The binder covers a largely helical surface on a PTS HPr component family protein from Desmospora. A patch of exposed hydrophobic side chains forms the middle of this site, with serines and positively charged residues around it.

Target sequence: MRVERTLYVERIWSIQEMAVFVSMARELDNPITLEYRSGTANGKGLLGIVSLMMKVTTGETIRLVVSGSGASDAMAALLKQLPLGIVADPKNQNCVSHTL

Starting nanobody (VHH): EVQLVESGGGLVQPGGSLRLSCAASGRTFSTLDMGWFRQAPGKGRELVASITSDGRETYYPDSVEGRFTISRDNAKRMVYLQMNSLRAEDTAVYYCAAEDPVYGKTGKLYWGQGTQVTVSS

Computed backbone of the complex, before any changes:
């Protein structure tokens, strides 16, 4: 199972906000990845996330990818807790699989 | 737990070079992603280099790319920052940081105490 969501960056996350995201991601069993242009970062690694996000500017998009069993529920949990200044695209047309 | 000790800071002239070192103890070093951050007076901390636990990937902001190089020696449990072509705006306290992305703790960084780098004539 693989679910993708586009996130719009209205404000760059602080290191503390990135740490909150990583902590939430580590609570989940799912593989979690952030993507920006050609770069990727493990959503459970704070230094990787900080390194990826330092290249992002306000008004750009990043992609959140969640895989494995329960990926849709895990995605919903992450989106609920996103730091202020990151907005999920309400059209989540990038879902890869919904069939059981 | 991880303890980090930075060294190698000092006063250097513009255009000069300096090498910072960070010794890590406690947790297995080979599982730690490592980074260098800096903080100028009145500014927030900013990342200036990071390196993955296996040493295969490095990252730099545009402000230092081509001038700074992070490296690690897992046998010695050391991480280094080679700083070349130093400028006045590189003046800051430099902090070593560590994280273990594989083993489930909260997503926070472990920090050293910092080492001062001053670039002036």

All structures and outcomes here are computed predictions, and no binding has been measured. Residues are numbered sequentially along each chain, not by an antibody scheme.

At the start, binder framework residues F37 and L47 together cover target I15, L47, V50, S51 and M54. In CDR3, E99 forms a salt bridge with target R26, while L109 rests against target L46 and L47. This nanobody is the first lead.

## Design 1

With T106G and K108E in CDR3, the design comes out about level with the current lead in the prediction. Position 106 gives up its backbone hydrogen bond to target R26, but binder P101 gains one, which may compensate. Binder G107 loses its bond to target S23, and position 108 its faint contact with target L46. Neither substitution is kept.

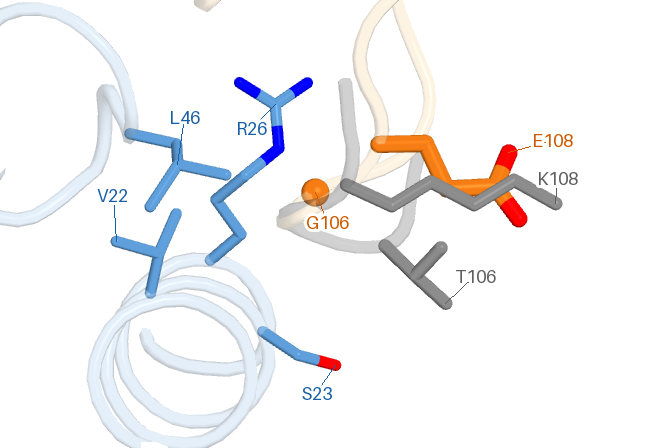
T106G and K108E beside target V22, S23, R26 and L46, with old side chains gray, new ones orange and target residues blue. These views use one predicted model apiece and draw its polar contacts as dashes; a bond that most other predictions lack is treated as absent in the text.

## Design 2

The CDR3 pair K105Y and L109G is predicted to bind far more weakly. K105 only grazes target R26 in the lead, whereas L109 covers target L46 and L47. Removing that hydrophobic cover is the likelier cause, though no reliable pose is available to check.

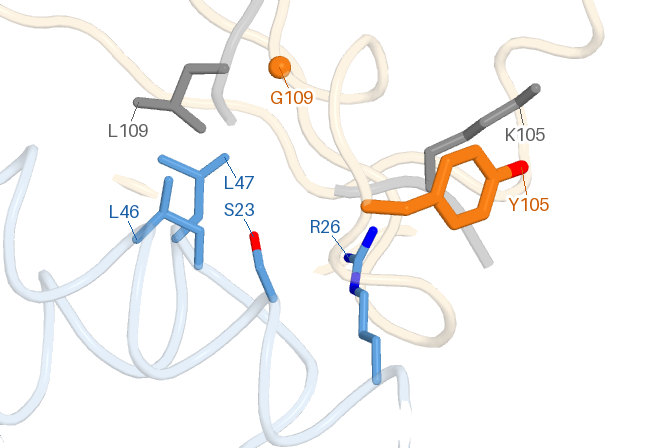
L109G and K105Y overlaid on the lead's pose, with target S23, R26, L46 and L47.

## Design 3

Combining G35F in CDR1 with L109I puts the design far behind in the prediction, its placement uncertain. Binder G35 lies just within reach of target L47, so a phenyl ring may not fit. Isoleucine could also alter the packing against target L46 and L47.

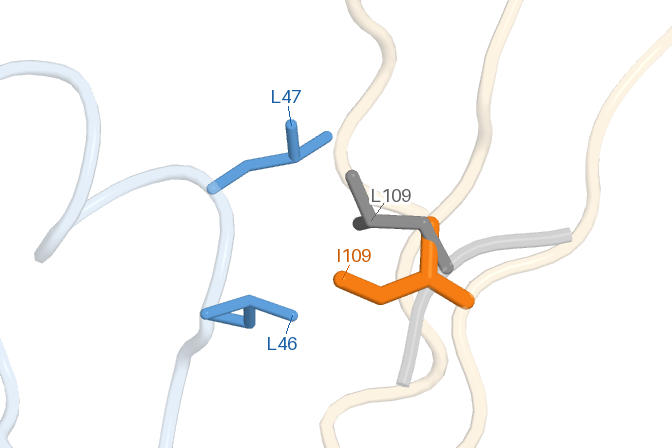
L109I overlaid on the lead's pose, with target L46 and L47.

## Design 4

P101Y and K105R, both in CDR3, weaken predicted binding. In the lead, P101 lightly touches target R26, K44 and G45, and K105 brushes that same arginine. The new side chains cannot be placed with confidence, so contacts do not explain the loss.

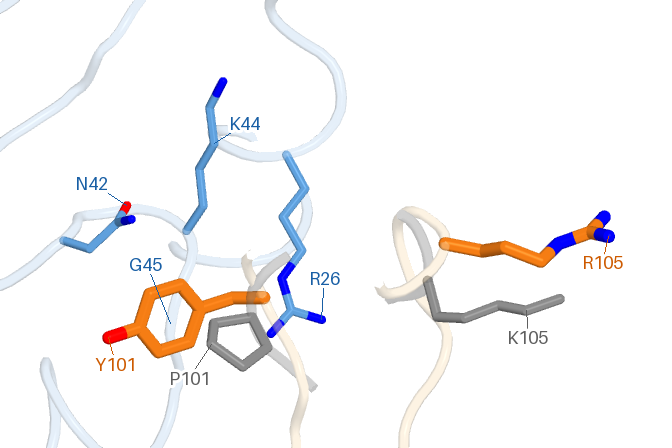
P101Y and K105R near target R26, N42, K44 and G45.

## Design 5

The CDR1 substitutions D33L and G35A come out behind in the prediction, without a dependable pose. Binder D33 packs against target L47 in the lead, with G35 nearby. Although leucine looks like a natural partner for leucine, added hydrophobicity does not help in this combination.

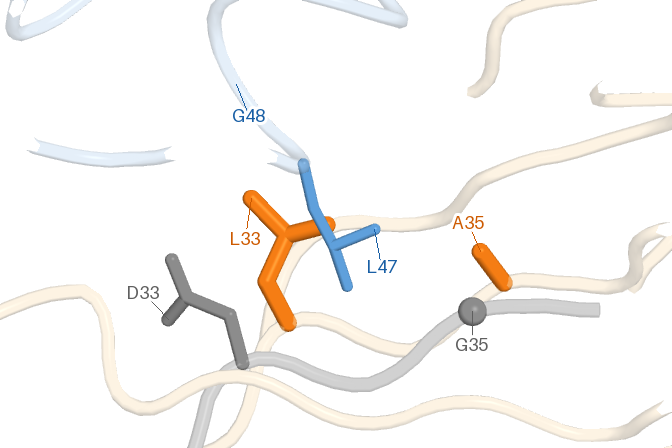
D33L and G35A beside target L47 and G48.

## Design 6

A design carrying T31S in CDR1 with T106P and K108D is predicted to bind more weakly, and its pose is unresolved. Of the original residues, only T106 makes a definite contact, its backbone hydrogen bond to target R26. Proline restricts backbone geometry and may distort this stretch of CDR3.

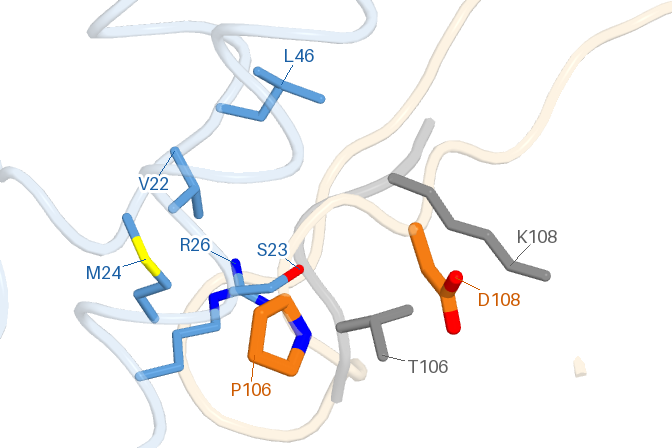
T106P and K108D overlaid on the lead's pose, with target V22, S23, M24, R26 and L46.

## Design 7

E99K and D100R leave the design far behind in the prediction. In the lead, E99 pairs with target R26 and hydrogen bonds to the backbone of target L46 and L47, while the D100 backbone also binds R26. No trustworthy pose emerges, but two positive charges would plausibly repel the arginine, and lysine cannot replace a carboxylate as a hydrogen bond acceptor.

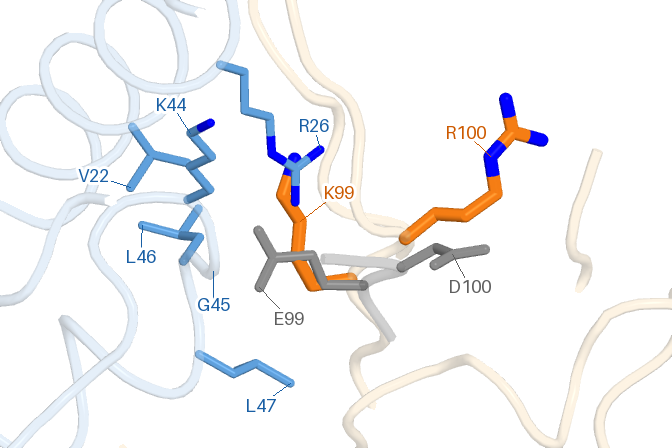
E99K and D100R overlaid on the lead's pose, with target R26, L46, L47 and neighbors.

## Design 8

Pairing E57D in CDR2 with T106P gives weaker predicted binding and no settled pose. Binder E57 has no steady target contact to lose. Suspicion therefore falls again on proline disturbing the backbone bond to target R26, though T106P is not tested alone.

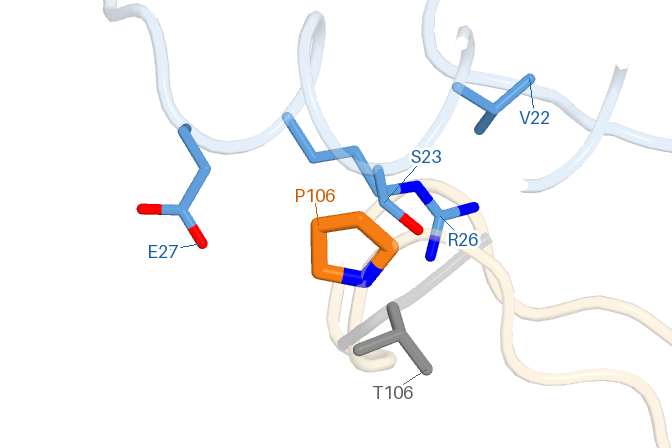
T106P overlaid on the lead's pose, with target V22, S23, R26 and E27.

## Design 9

L109W alone leaves predicted binding essentially unchanged and is not kept. Tryptophan still covers target L46 and L47, but the nanobody shifts. Among other changes, binder D33 gains a hydrogen bond to the target G48 backbone, while binder F37 loses target I15 and V50. The larger ring seems to be accommodated by trading contacts.

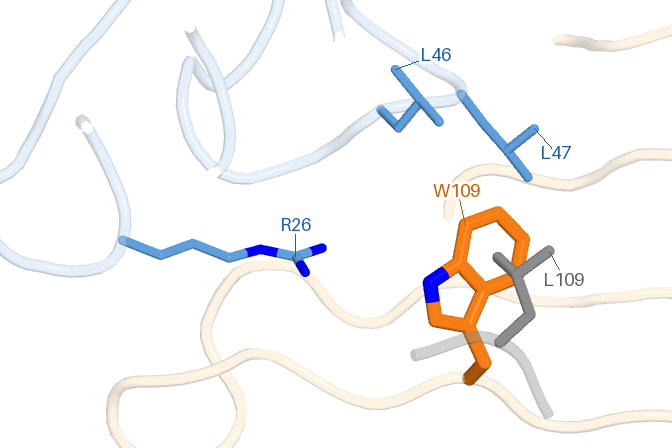
L109W with target R26, L46 and L47, the old binder overlaid on the new pose.

## Design 10

P101F comes out ahead in the prediction and becomes the current lead. Where proline only skims the surface, phenylalanine packs against target N42 and G45. Glycine leaves the target backbone exposed, which probably suits a flat ring. The loss with the similar tyrosine in design 4 could reflect either its hydroxyl or the accompanying K105R.

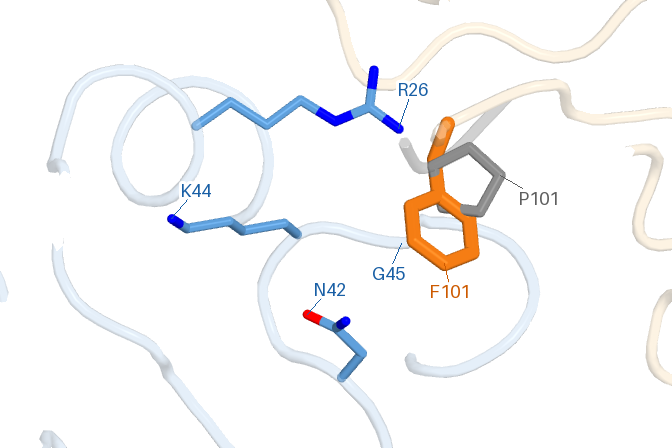
P101F beside target R26, N42, K44 and G45.

## Design 11

Adding G35A, K105R and L109A makes predicted binding far weaker and leaves the pose in doubt. Binder G35 and K105 make only marginal contacts, while L109 packs against target L46. Alanine is probably too short to do so, although both other substitutions also appear in earlier losing designs.

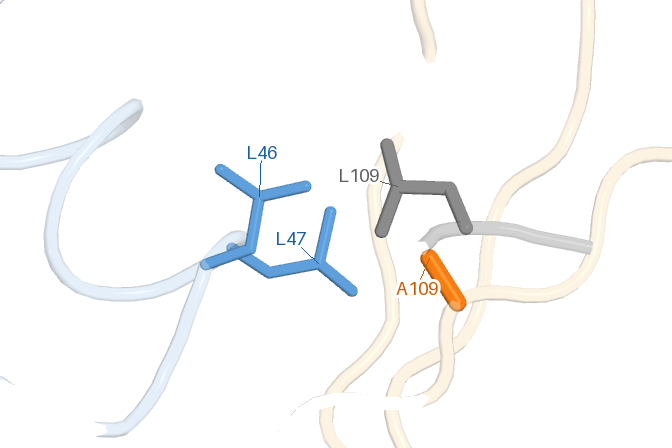
L109A beside target L46 and L47.

## Design 12

With Y59K in CDR2 and E99Q, the design falls far behind in the prediction and cannot be placed reliably. Glutamine keeps roughly glutamate's shape but lacks the charge for a salt bridge with target R26. Y59K removes a ring that rests on target S51, so either substitution could be responsible.

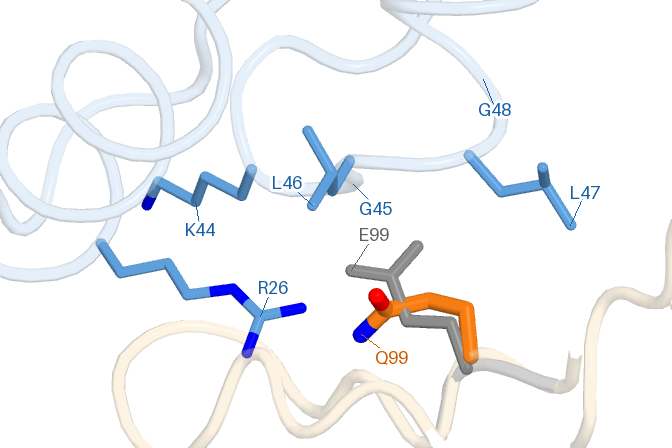
E99Q overlaid on the lead's pose, with target R26 and K44 through G48.

## Design 13

S50N in CDR2, together with T106I and L109F, is predicted to bind far more weakly. All three positions engage the target in the lead: S50 hydrogen bonds to target S51 and touches target L47, T106 bonds to target R26, and L109 meets target L46. Larger side chains may crowd these contacts, but there is no credible pose to show it.

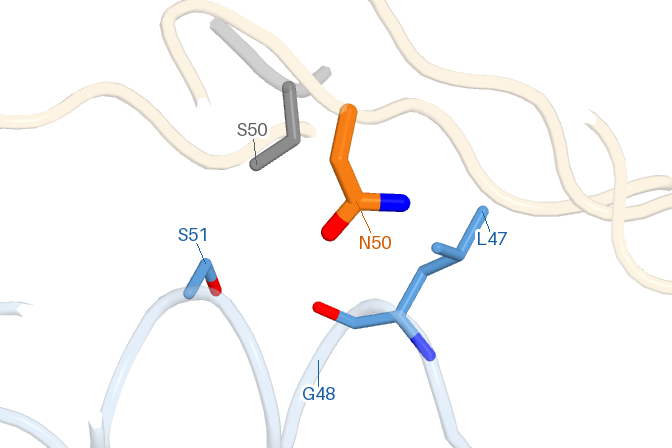
S50N near target L47, G48 and S51.

## Design 14

The CDR3 pair E99D and G107A is predicted to bind more tightly, and both join P101F in the current lead. The shorter aspartate keeps the salt bridge with target R26 and the hydrogen bond to the target L46 backbone. Alanine turns glycine's glancing contacts into packing against target A19, V22 and S23, with a backbone hydrogen bond to that serine.

The gain comes despite the loss of binder D62's salt bridge with target K55 and of the bonds from binder G104 and T106 to target R26. A methyl group filling a small gap against the helix is a plausible reason, but the two substitutions cannot be credited separately.

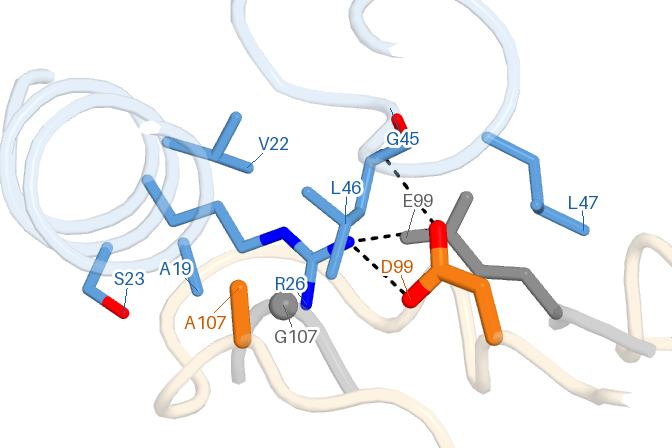
E99D and G107A with target A19, V22, S23, R26, G45, L46 and L47.

## Design 15

Y103F, K105M and L109I, all in CDR3, come out behind in the prediction. Position 103 loses its packing against target K44, and methionine only brushes target S23 and R26. Isoleucine still covers target L46 and L47, though binder D33 loses hold of the latter. The lost packing may account for the decline.

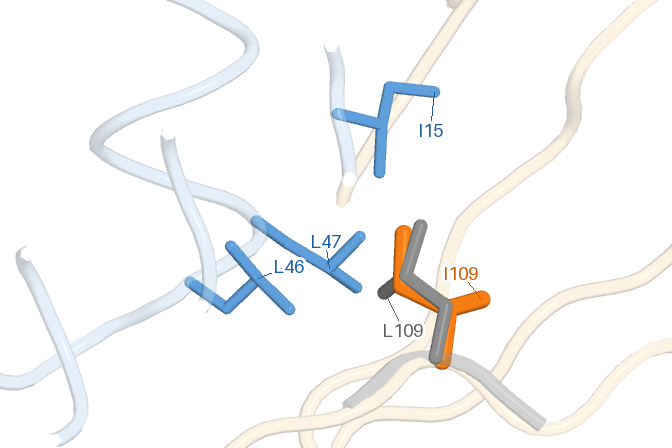
L109I beside target I15, L46 and L47.

## Design 16

T28P, S53Y and V102L, one in each CDR, come out ahead in the prediction, and all are carried forward. None of the new residues steadily touches the target. Elsewhere, binder F101 regains packing against target N42 and binder G104 recovers its backbone bond to target R26, while binder D99 loses packing against target L47. The benefit may be indirect, through loop shape, and cannot be assigned to one substitution.

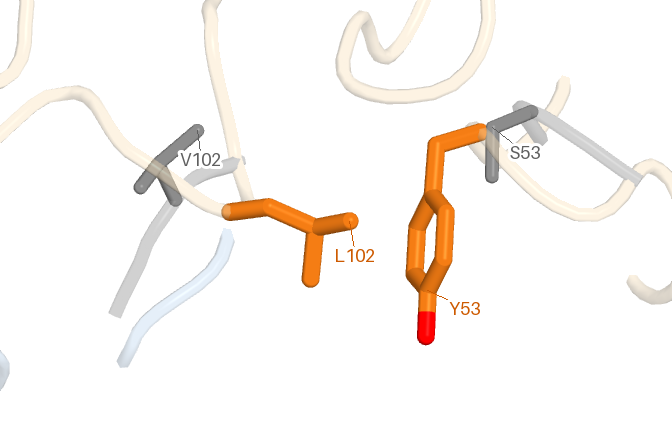
V102L and S53Y, with no target residue close enough to draw.

## Design 17

With A107L and K108M, predicted binding is far weaker. Leucine still meets target A19 and S23 but loses alanine's packing against target V22 and L46 and its backbone hydrogen bond. Methionine only grazes target Q16 and L46. Binder D100 also loses its bond to target R26, and binder L109 its contact with target I15, suggesting that leucine's bulk pushes the loop away.

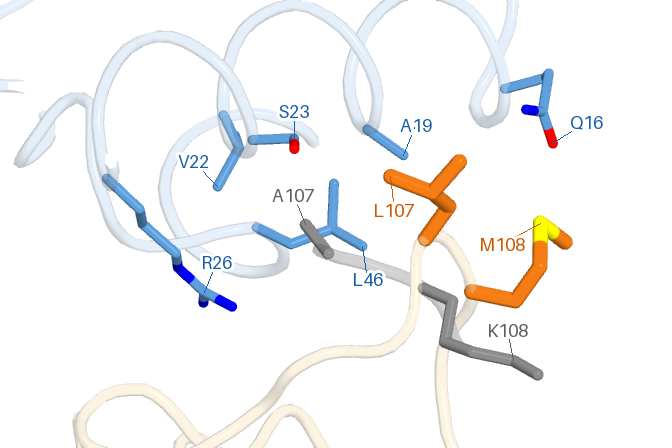
A107L and K108M near target Q16, A19, V22, S23, R26 and L46.

## What the target wants

The best overall is design 16, which carries T28P, S53Y, E99D, P101F, V102L and G107A. It comes out far ahead of the start in the prediction, and its interface is modelled with moderate confidence.

Final sequence: EVQLVESGGGLVQPGGSLRLSCAASGRPFSTLDMGWFRQAPGKGRELVASITYDGRETYYPDSVEGRFTISRDNAKRMVYLQMNSLRAEDTAVYYCAADDFLYGKTAKLYWGQGTQVTVSS

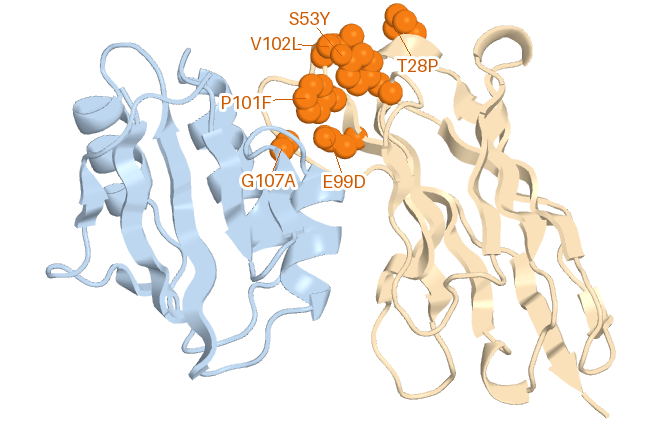
The final complex, with the target pale blue, the binder pale orange and side chains that differ from the start as orange spheres.

The predictions favor hydrophobic cover over target I15, L46, L47, V50 and M54, supplied by binder F37, L47, L109 and W111, with binder S50 and Y59 meeting target S51. In CDR3 they favor an acidic residue at 99 facing target R26, supported by backbone hydrogen bonds from the loop. They also favor phenylalanine at 101, a small side chain such as alanine at 107, and leucine at 109, where tryptophan is tolerated.

The predictions disfavor designs that remove or reverse the charge at binder position 99, cut 109 down to glycine or alanine, put proline at 106, enlarge G35, or go beyond alanine to leucine at 107. Each of these cautions rests on combined substitutions, so it is less certain than the isolated gain from P101F.